A nanobody and a Leptospira helix-turn-helix protein

The surface covered by this nanobody belonged to a DNA-binding helix-turn-helix protein from Leptospira. It took in a largely helical patch of leucines, phenylalanines and a methionine, a polar and charged rim, and part of the C-terminal tail. All structures and binding outcomes here were computational estimates, and none was measured.

The target sequence was: MLEGIDLEKVKTKLNHFLDSKGFIDEELRLPDFATDVGLTTHQASYYLNRYLNMSFTDFLQFHRINEVKNMIRINANFNLLNIALECGFNSPSSFHRACIKFTGKSPRDLKKDIFSNESSSNTIPQKPKTQSDSFKDVDS

The starting nanobody was: QLQLVESGGGLVQAGGSMRLSCAASRNVVFYDTGWHRQAPGKQRELVAKIEFVKEDYADSVKGRFTISRDNTKNTVYLQMNSLKVEDTAVYYCAAREQNDRNGYWGQGTQVTVSS

Co-folded model of the target and the binder:
Amino acid sequence: MLEGIDLEKVKTKLNHFLDSKGFIDEELRLPDFATDVGLTTHQASYYLNRYLNMSFTDFLQFHRINEVKNMIRINANFNLLNIALECGFNSPSSFHRACIKFTGKSPRDLKKDIFSNESSSNTIPQKPKTQSDSFKDVDS
Amino acid sequence: QLQLVESGGGLVQAGGSMRLSCAASRNVVFYDTGWHRQAPGKQRELVAKIEFVKEDYADSVKGRFTISRDNTKNTVYLQMNSLKVEDTAVYYCAAREQNDRNGYWGQGTQVTVSS
């Protein structure tokens, strides 16, 4: 229960934690995260599970996988395992499971899909009658 | 695959309020989600989006529209206040995996603002 907690202040600190890529620290534990967002450990667990509907493990692995995607785009020649280590994964198996869980693809297939944007990819059929859109590139 | 279903559209007077809902078939916290709209004869445009916990809005709706979500119901909302005739459009819910170009779209819901 988060009665008496300023949730906007927690969100602000959470955004700062994400902007500074706090999640790439492979030794980060829930109490460390809780301190970073101004909560007790129990409050942080409650916030993640109740407000964000995710476990701490899922929270970390989700953001680490998103950073893996960023690093693949920036440096296509980097070894995928080295990228995973830079993003806070400490084993190939945990990286592989998280990659499948959050993208539906193996790490190798994810890398291929990131670089095959001009060729035929297995994109989901559009339901709207508009052209293909990027969320981040609206107004084109 | 992720399915998105919009509801809550309809007719409203200028100055009024309306709330749109977008029910998703999976946990929306793991997607960048948002609302787009398309007025007759215009291109579809972004209205509001949530990227994890960061919200962003088109300039034309800032201060009037609020995007939110209920992660336990897998639902994204758009609260629209101080509606104007120019807000008349088909509103679409959209989602995509973070840092991915391809996304999922709902069928759209008509919002009509009468003067």
């Amino acid at each position: 229960m988060l009665e008496g907690i300023d949730l906007e202040k927690v969100k602000t600190k959470l955004n700062h934690f994400l902007d500074s890529k706090g999640f790439i620290d492979e030794e980060l534990r829930l109490p460390d995260f809780a301190t970073d967002v101004g909560l007790t450990t129990h409050q942080a667990s409650y916030y993640l599970n109740r407000y964000l509907n995710m476990s701490f493990t899922d929270f970390l692995q989700f953001h680490r996988i998103n950073e893996v995607k960023n690093m693949i785009r920036i440096n296509a020649n980097f070894n995928l395992l080295n990228i995973a280590l830079e993003c806070g994964f400490n084993s190939p198996s945990s990286f592989h499971r998280a990659c499948i869980k959050f993208t539906g693809k193996s790490p190798r297939d994810l890398k291929k899909d990131i670089f095959s944007n001009e060729s035929s990819s297995n994109t989901i059929p559009q339901k709207p009658k508009t052209q293909s859109d990027s969320f981040k590139d609206v107004d084109s | 695959q992720l399915q998105l279903v919009e509801s809550g559209g309809g007719l409203v007077q200028a100055g009024g309020s309306m709330r749109l809902s977008c029910a998703a078939s999976r946990n929306v916290v793991f997607y960048d989600t948002g609302w787009h709209r398309q007025a007759p004869g215009k291109q579809r445009e972004l209205v509001a989006k949530i990227e994890f916990v960061k919200e962003d809005y088109a300039d034309s709706v800032k201060g009037r529209f609020t995007i939110s979500r209920d992660n336990t119901k897998n639902t994204v909302y758009l609260q629209m206040n101080s509606l104007k005739v120019e807000d008349t459009a088909v509103y679409y819910c959209a989602a995509r995996e973070q840092n991915d170009r391809n996304g999922y779209w709902g069928q759209g819901t008509q919002v009509t603002v009468s003067s």

Numbering ran sequentially along each chain, without an antibody scheme. Each variant carried mutations in the nanobody and was compared with the parent sequence, the best design up to that point.

The first variant carried p.Phe30Tyr in CDR1, where phenylalanine rested against target Met54, Phe62 and Phe102. It outperformed the start in silico by a wide margin and became the parent sequence. Tyrosine kept the same partners, while the nanobody shifted, bringing its Phe52 against target Leu14 and its Trp105 against target Pro125. The added hydroxyl may have favored a better seating without sacrificing aromatic packing.

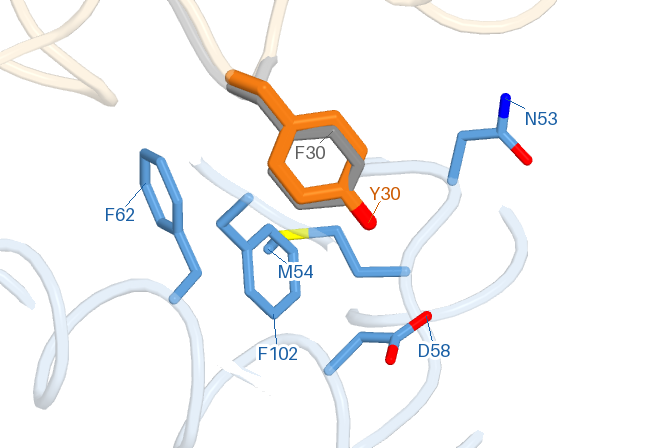
The p.Phe30Tyr site, with the old side chain gray, the new one orange, and target residues including Met54, Phe62 and Phe102 blue. Dashes in these pictures mark polar contacts in a single prediction; some don't hold up in repeat predictions, and the text doesn't count them.

In CDR2, p.Phe52Leu replaced a ring surrounded by target Leu14, Leu18, Leu52, Met54, Phe59, Phe62 and His63. This variant underperformed severely in silico and was dropped. No reliable placement emerged for it. Leucine is also hydrophobic, but was probably too small or poorly shaped for the pocket.

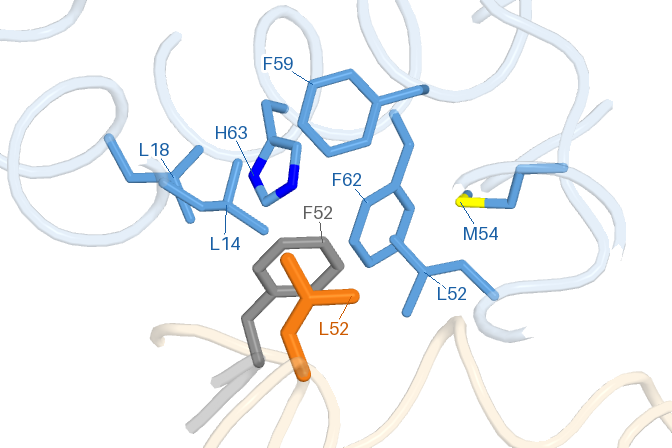
The p.Phe52Leu site among target Leu18, Met54, Phe59 and Phe62.

The CDR3 mutation p.Asn99Gly removed a side chain that lay against target Lys69 and hydrogen-bonded to the backbone of target Asn66. The variant outperformed the parent sequence in silico, and glycine was carried forward. Its backbone still bonded to target Arg73, but the nanobody moved, and its Gln98 lost a hydrogen bond to target Asn66 while its Trp105 left target Pro125. These losses did not explain the gain.

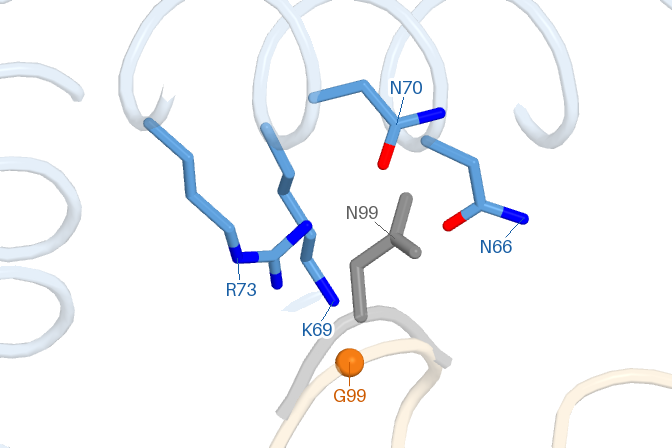
The p.Asn99Gly site beside target Asn66, Lys69, Asn70 and Arg73.

Next, p.Tyr30Phe was paired with p.Gln98Ser. The tyrosine touched target Met54, Phe62 and Phe102, and the CDR3 glutamine contacted target Asn66 and hydrogen-bonded to Lys69 and Asn70. In silico, the pair greatly underperformed and was discarded. In a shifted complex, phenylalanine kept the ring contacts, while serine met target Phe62 and retained the backbone bond to Lys69 but lost Asn66 and Asn70. Losing the tyrosine hydroxyl probably contributed, given the first variant, though the shorter serine may also have hurt.

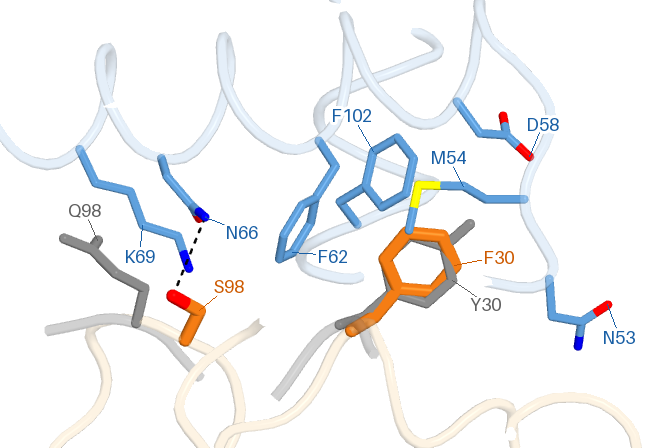
The p.Tyr30Phe and p.Gln98Ser sites with target Met54, Phe62, Asn66, Lys69 and Phe102.

With p.Phe52Asn, an amide replaced the ring lying among target Leu14, Leu18, Leu52, Met54, Phe59 and His63. The variant underperformed heavily in silico, so phenylalanine stayed. The complex could not be modelled with confidence. A small polar group presumably left the pocket underfilled and gained little in return for shedding water.

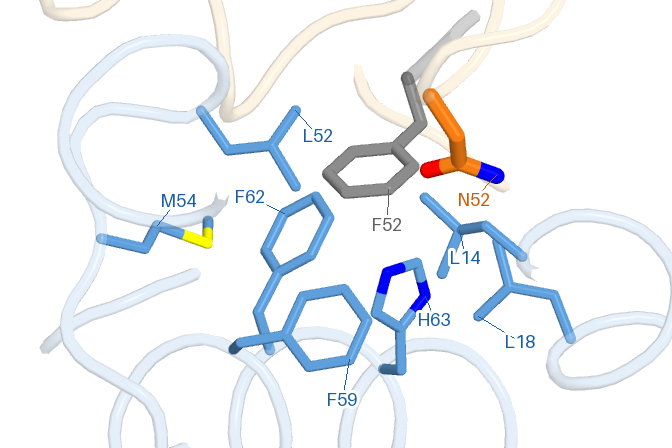
The p.Phe52Asn site among target Leu14, Leu18, Phe59 and His63.

The mutation p.Asn102Thr altered a CDR3 residue with no lasting target contact. It performed about as well as the parent sequence in silico and was not kept. Although the nanobody shifted, threonine found no steady partner either, which probably accounted for the indifference.

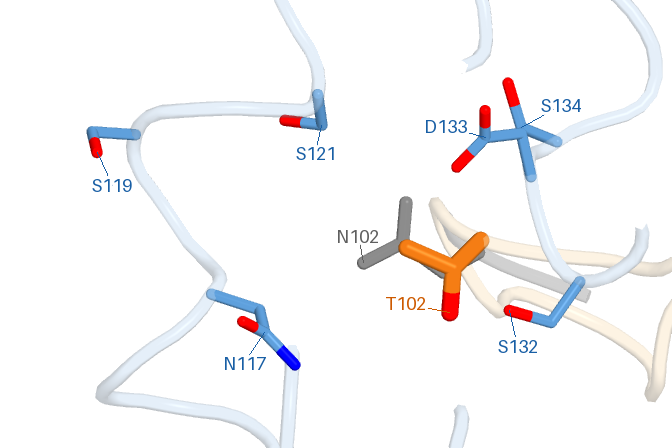
The p.Asn102Thr site with target Asn117, Ser121 and Asp133.

Nearby in CDR3, p.Tyr104Trp enlarged a ring that leaned on target Ser121. Performance in silico was essentially unchanged, and tyrosine remained. With the nanobody repositioned, tryptophan only grazed target Pro125, suggesting that the extra surface had little to cover.

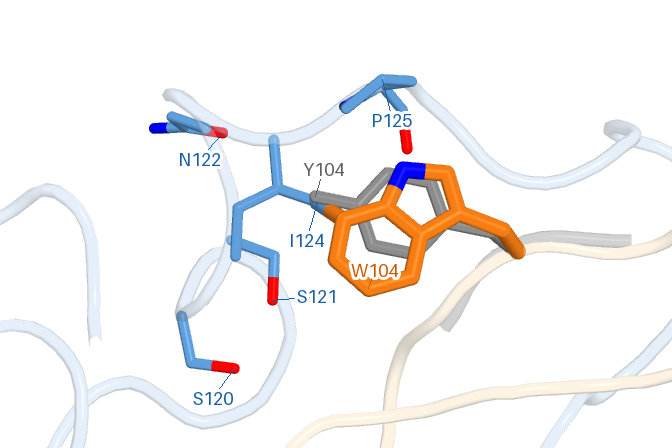
The p.Tyr104Trp site near target Ser121 and Pro125.

Two CDR3 mutations came together in p.Glu97Leu and p.Gly103Val. Glutamate formed a salt bridge with target Lys69, and glycine brushed target Ser121 and Asn122. This combination outperformed the parent sequence in silico and replaced it. Leucine settled against target Thr103, valine had no steady partner, and a shift brought nanobody Asn27 against target Asn53. Nonpolar packing may have been worth more than the salt bridge, or valine may have stiffened the loop, but neither mutation was tested alone.

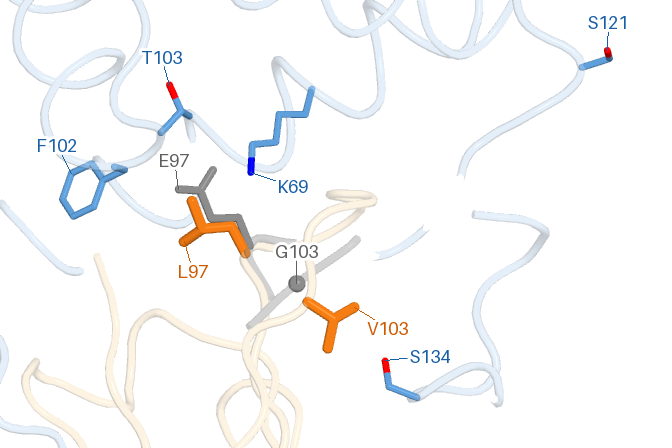
The p.Glu97Leu and p.Gly103Val sites with target Lys69, Thr103 and Ser121.

The mutation p.Arg101Ala trimmed a CDR3 arginine in glancing contact with target Asn117 and Ser140. The variant roughly tied with the parent sequence in silico and was set aside. Alanine still skimmed Asn117, while nanobody Ala94 and Arg96 moved off target Phe135. The long, charged side chain apparently contributed little.

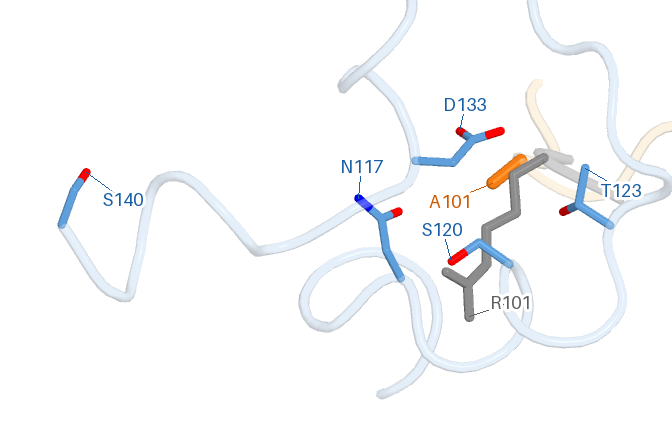
The p.Arg101Ala site with target Asn117 and Ser140.

A charge reversal in CDR2, p.Lys49Glu, changed a lysine that lay against target Phe135. It made little difference in silico, and lysine was retained. In the rearranged complex, glutamate formed a salt bridge with target Lys127, while both it and nanobody Ala94 lacked packing against Phe135. The gain and the losses may have cancelled.

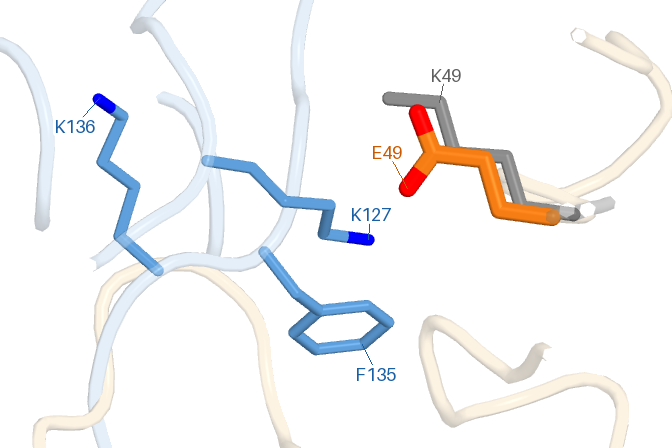
The p.Lys49Glu site with target Lys127, Phe135 and Lys136.

The next variant combined p.Thr33Leu in CDR1 with p.Ala94Leu in CDR3. Threonine just reached target Phe135, and alanine sat against that ring. The variant underperformed sharply in silico, and neither mutation was kept. Neither leucine held a steady target contact. Elsewhere, nanobody Asn27 lost target Asn53 as nanobody Val29 gained it, nanobody Tyr30 bonded to target Asp58, and nanobody Asn71 switched its hydrogen bond from the backbone of target Tyr51 to that of Leu52. Extra bulk at either position may have forced this reseating.

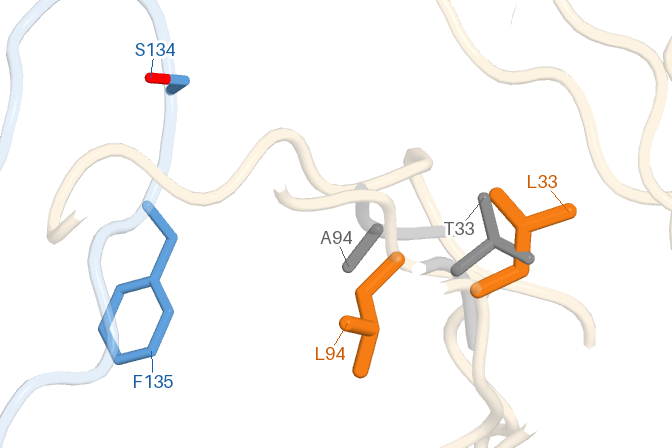
The p.Thr33Leu and p.Ala94Leu sites near target Ser134 and Phe135.

Another pairing joined p.Asn27Leu with p.Ala94Tyr. The CDR1 asparagine rested on target Asn53 and hydrogen-bonded to its backbone, while alanine touched target Phe135. In silico it underperformed by a large margin, leaving the parent sequence in place. No dependable arrangement was predicted. Leucine could not supply the side-chain hydrogen bond and tyrosine may have crowded the target's tail, but their effects could not be separated.

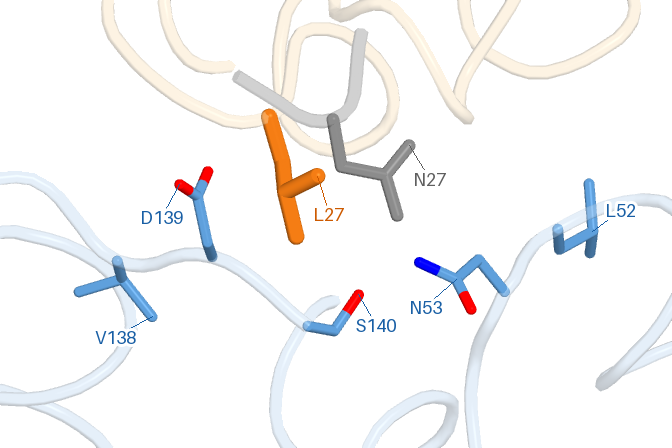
The p.Asn27Leu site with target Leu52 and Asn53.

Then p.Phe52Leu was combined with p.Leu97Phe. The original phenylalanine contacted target Leu18, Leu52, Met54, Phe59, Phe62 and His63, and the original leucine contacted target Thr103. This variant strongly underperformed in silico and was rejected. Its position on the target was uncertain. The earlier result for p.Phe52Leu alone suggested a sufficient cause, leaving phenylalanine at position 97 unjudged.

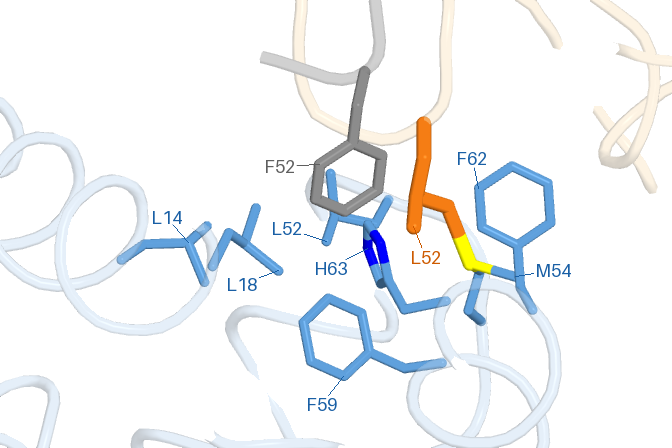
The p.Phe52Leu site among target Leu18, Leu52, Phe62 and His63.

In CDR2, p.Asp56Gly removed an aspartate with no persistent target partner. Outperforming the parent sequence in silico, this variant took its place. Glycine only brushed target Val138, but nanobody Arg96 gained a salt bridge to target Asp133. Removing a charge or freeing the backbone may have helped the tail settle, an indirect effect that the contacts did not establish.

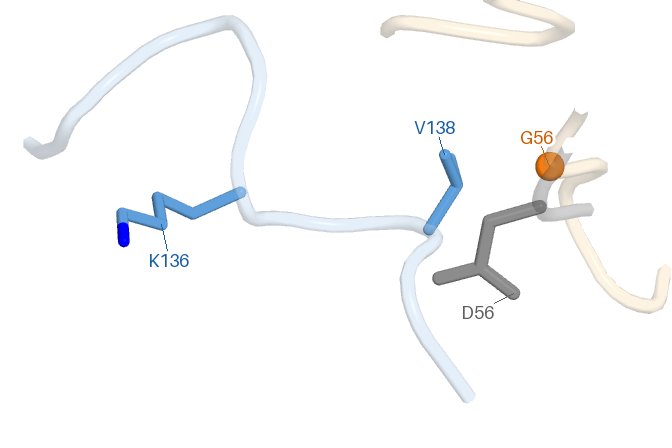
The p.Asp56Gly site near target Lys136 and Val138.

The reversion p.Gly99Asn changed a CDR3 glycine that by now made only faint contact with target Arg73. The result was about level in silico, and glycine stayed. Asparagine lay against Arg73 and bonded to it through its own backbone. Nanobody Gln98 traded a hydrogen bond with target Arg73 for one with Asn66, and nanobody Arg101 paired with target Asp113. Meanwhile, nanobody Asp100 lost its salt bridge to target Lys69 and approached the like-charged Asp113. These changes may have balanced, and glycine's earlier advantage seemed to depend on the surrounding sequence.

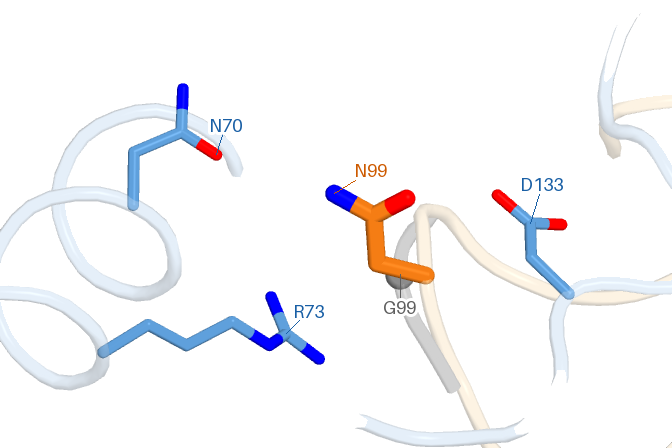
The p.Gly99Asn site with target Asn70, Arg73 and Asp133.

The best design overall carried p.Phe30Tyr, p.Asp56Gly, p.Glu97Leu, p.Asn99Gly and p.Gly103Val. It far outperformed the start in silico, with a confidently predicted interface.

Its sequence was: QLQLVESGGGLVQAGGSMRLSCAASRNVVYYDTGWHRQAPGKQRELVAKIEFVKEGYADSVKGRFTISRDNTKNTVYLQMNSLKVEDTAVYYCAARLQGDRNVYWGQGTQVTVSS

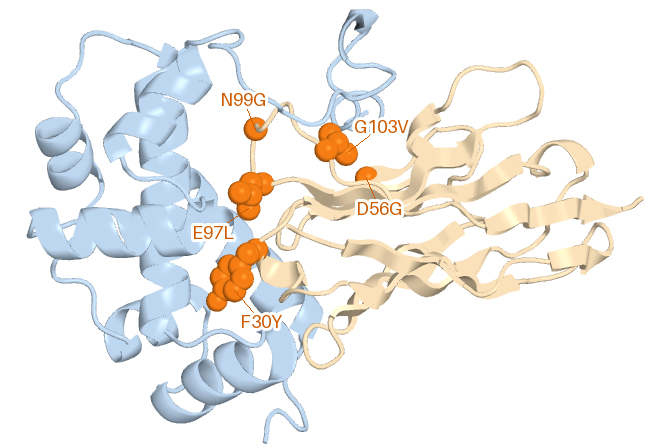
The whole final complex, with the target pale blue, the nanobody pale orange, and side chains differing from the start as orange spheres.

Against this target, the predictions favored two nanobody aromatics on the hydrophobic patch: Phe52 in the pocket around target Leu18 and Phe59, and Tyr30 against target Met54, Phe62 and Phe102. Around them, the best model had hydrogen bonds from nanobody Asn27, Asn71 and Gln98, and salt bridges from nanobody Lys54, Glu55, Arg96 and Asp100 to target Asp19, Lys11, Asp133 and Lys69, respectively, though none was tested alone. Target Phe135 lay against nanobody residues including His36, Leu46 and the small Ala94. The predictions also favored glycine at nanobody position 56 and Leu97 together with Val103, and were indifferent to the substitutions tried at 49, 101, 102 and 104. They argued against a smaller or polar residue at 52, against added bulk at 33 and 94 together, and against losing the amide at 27 while enlarging 94.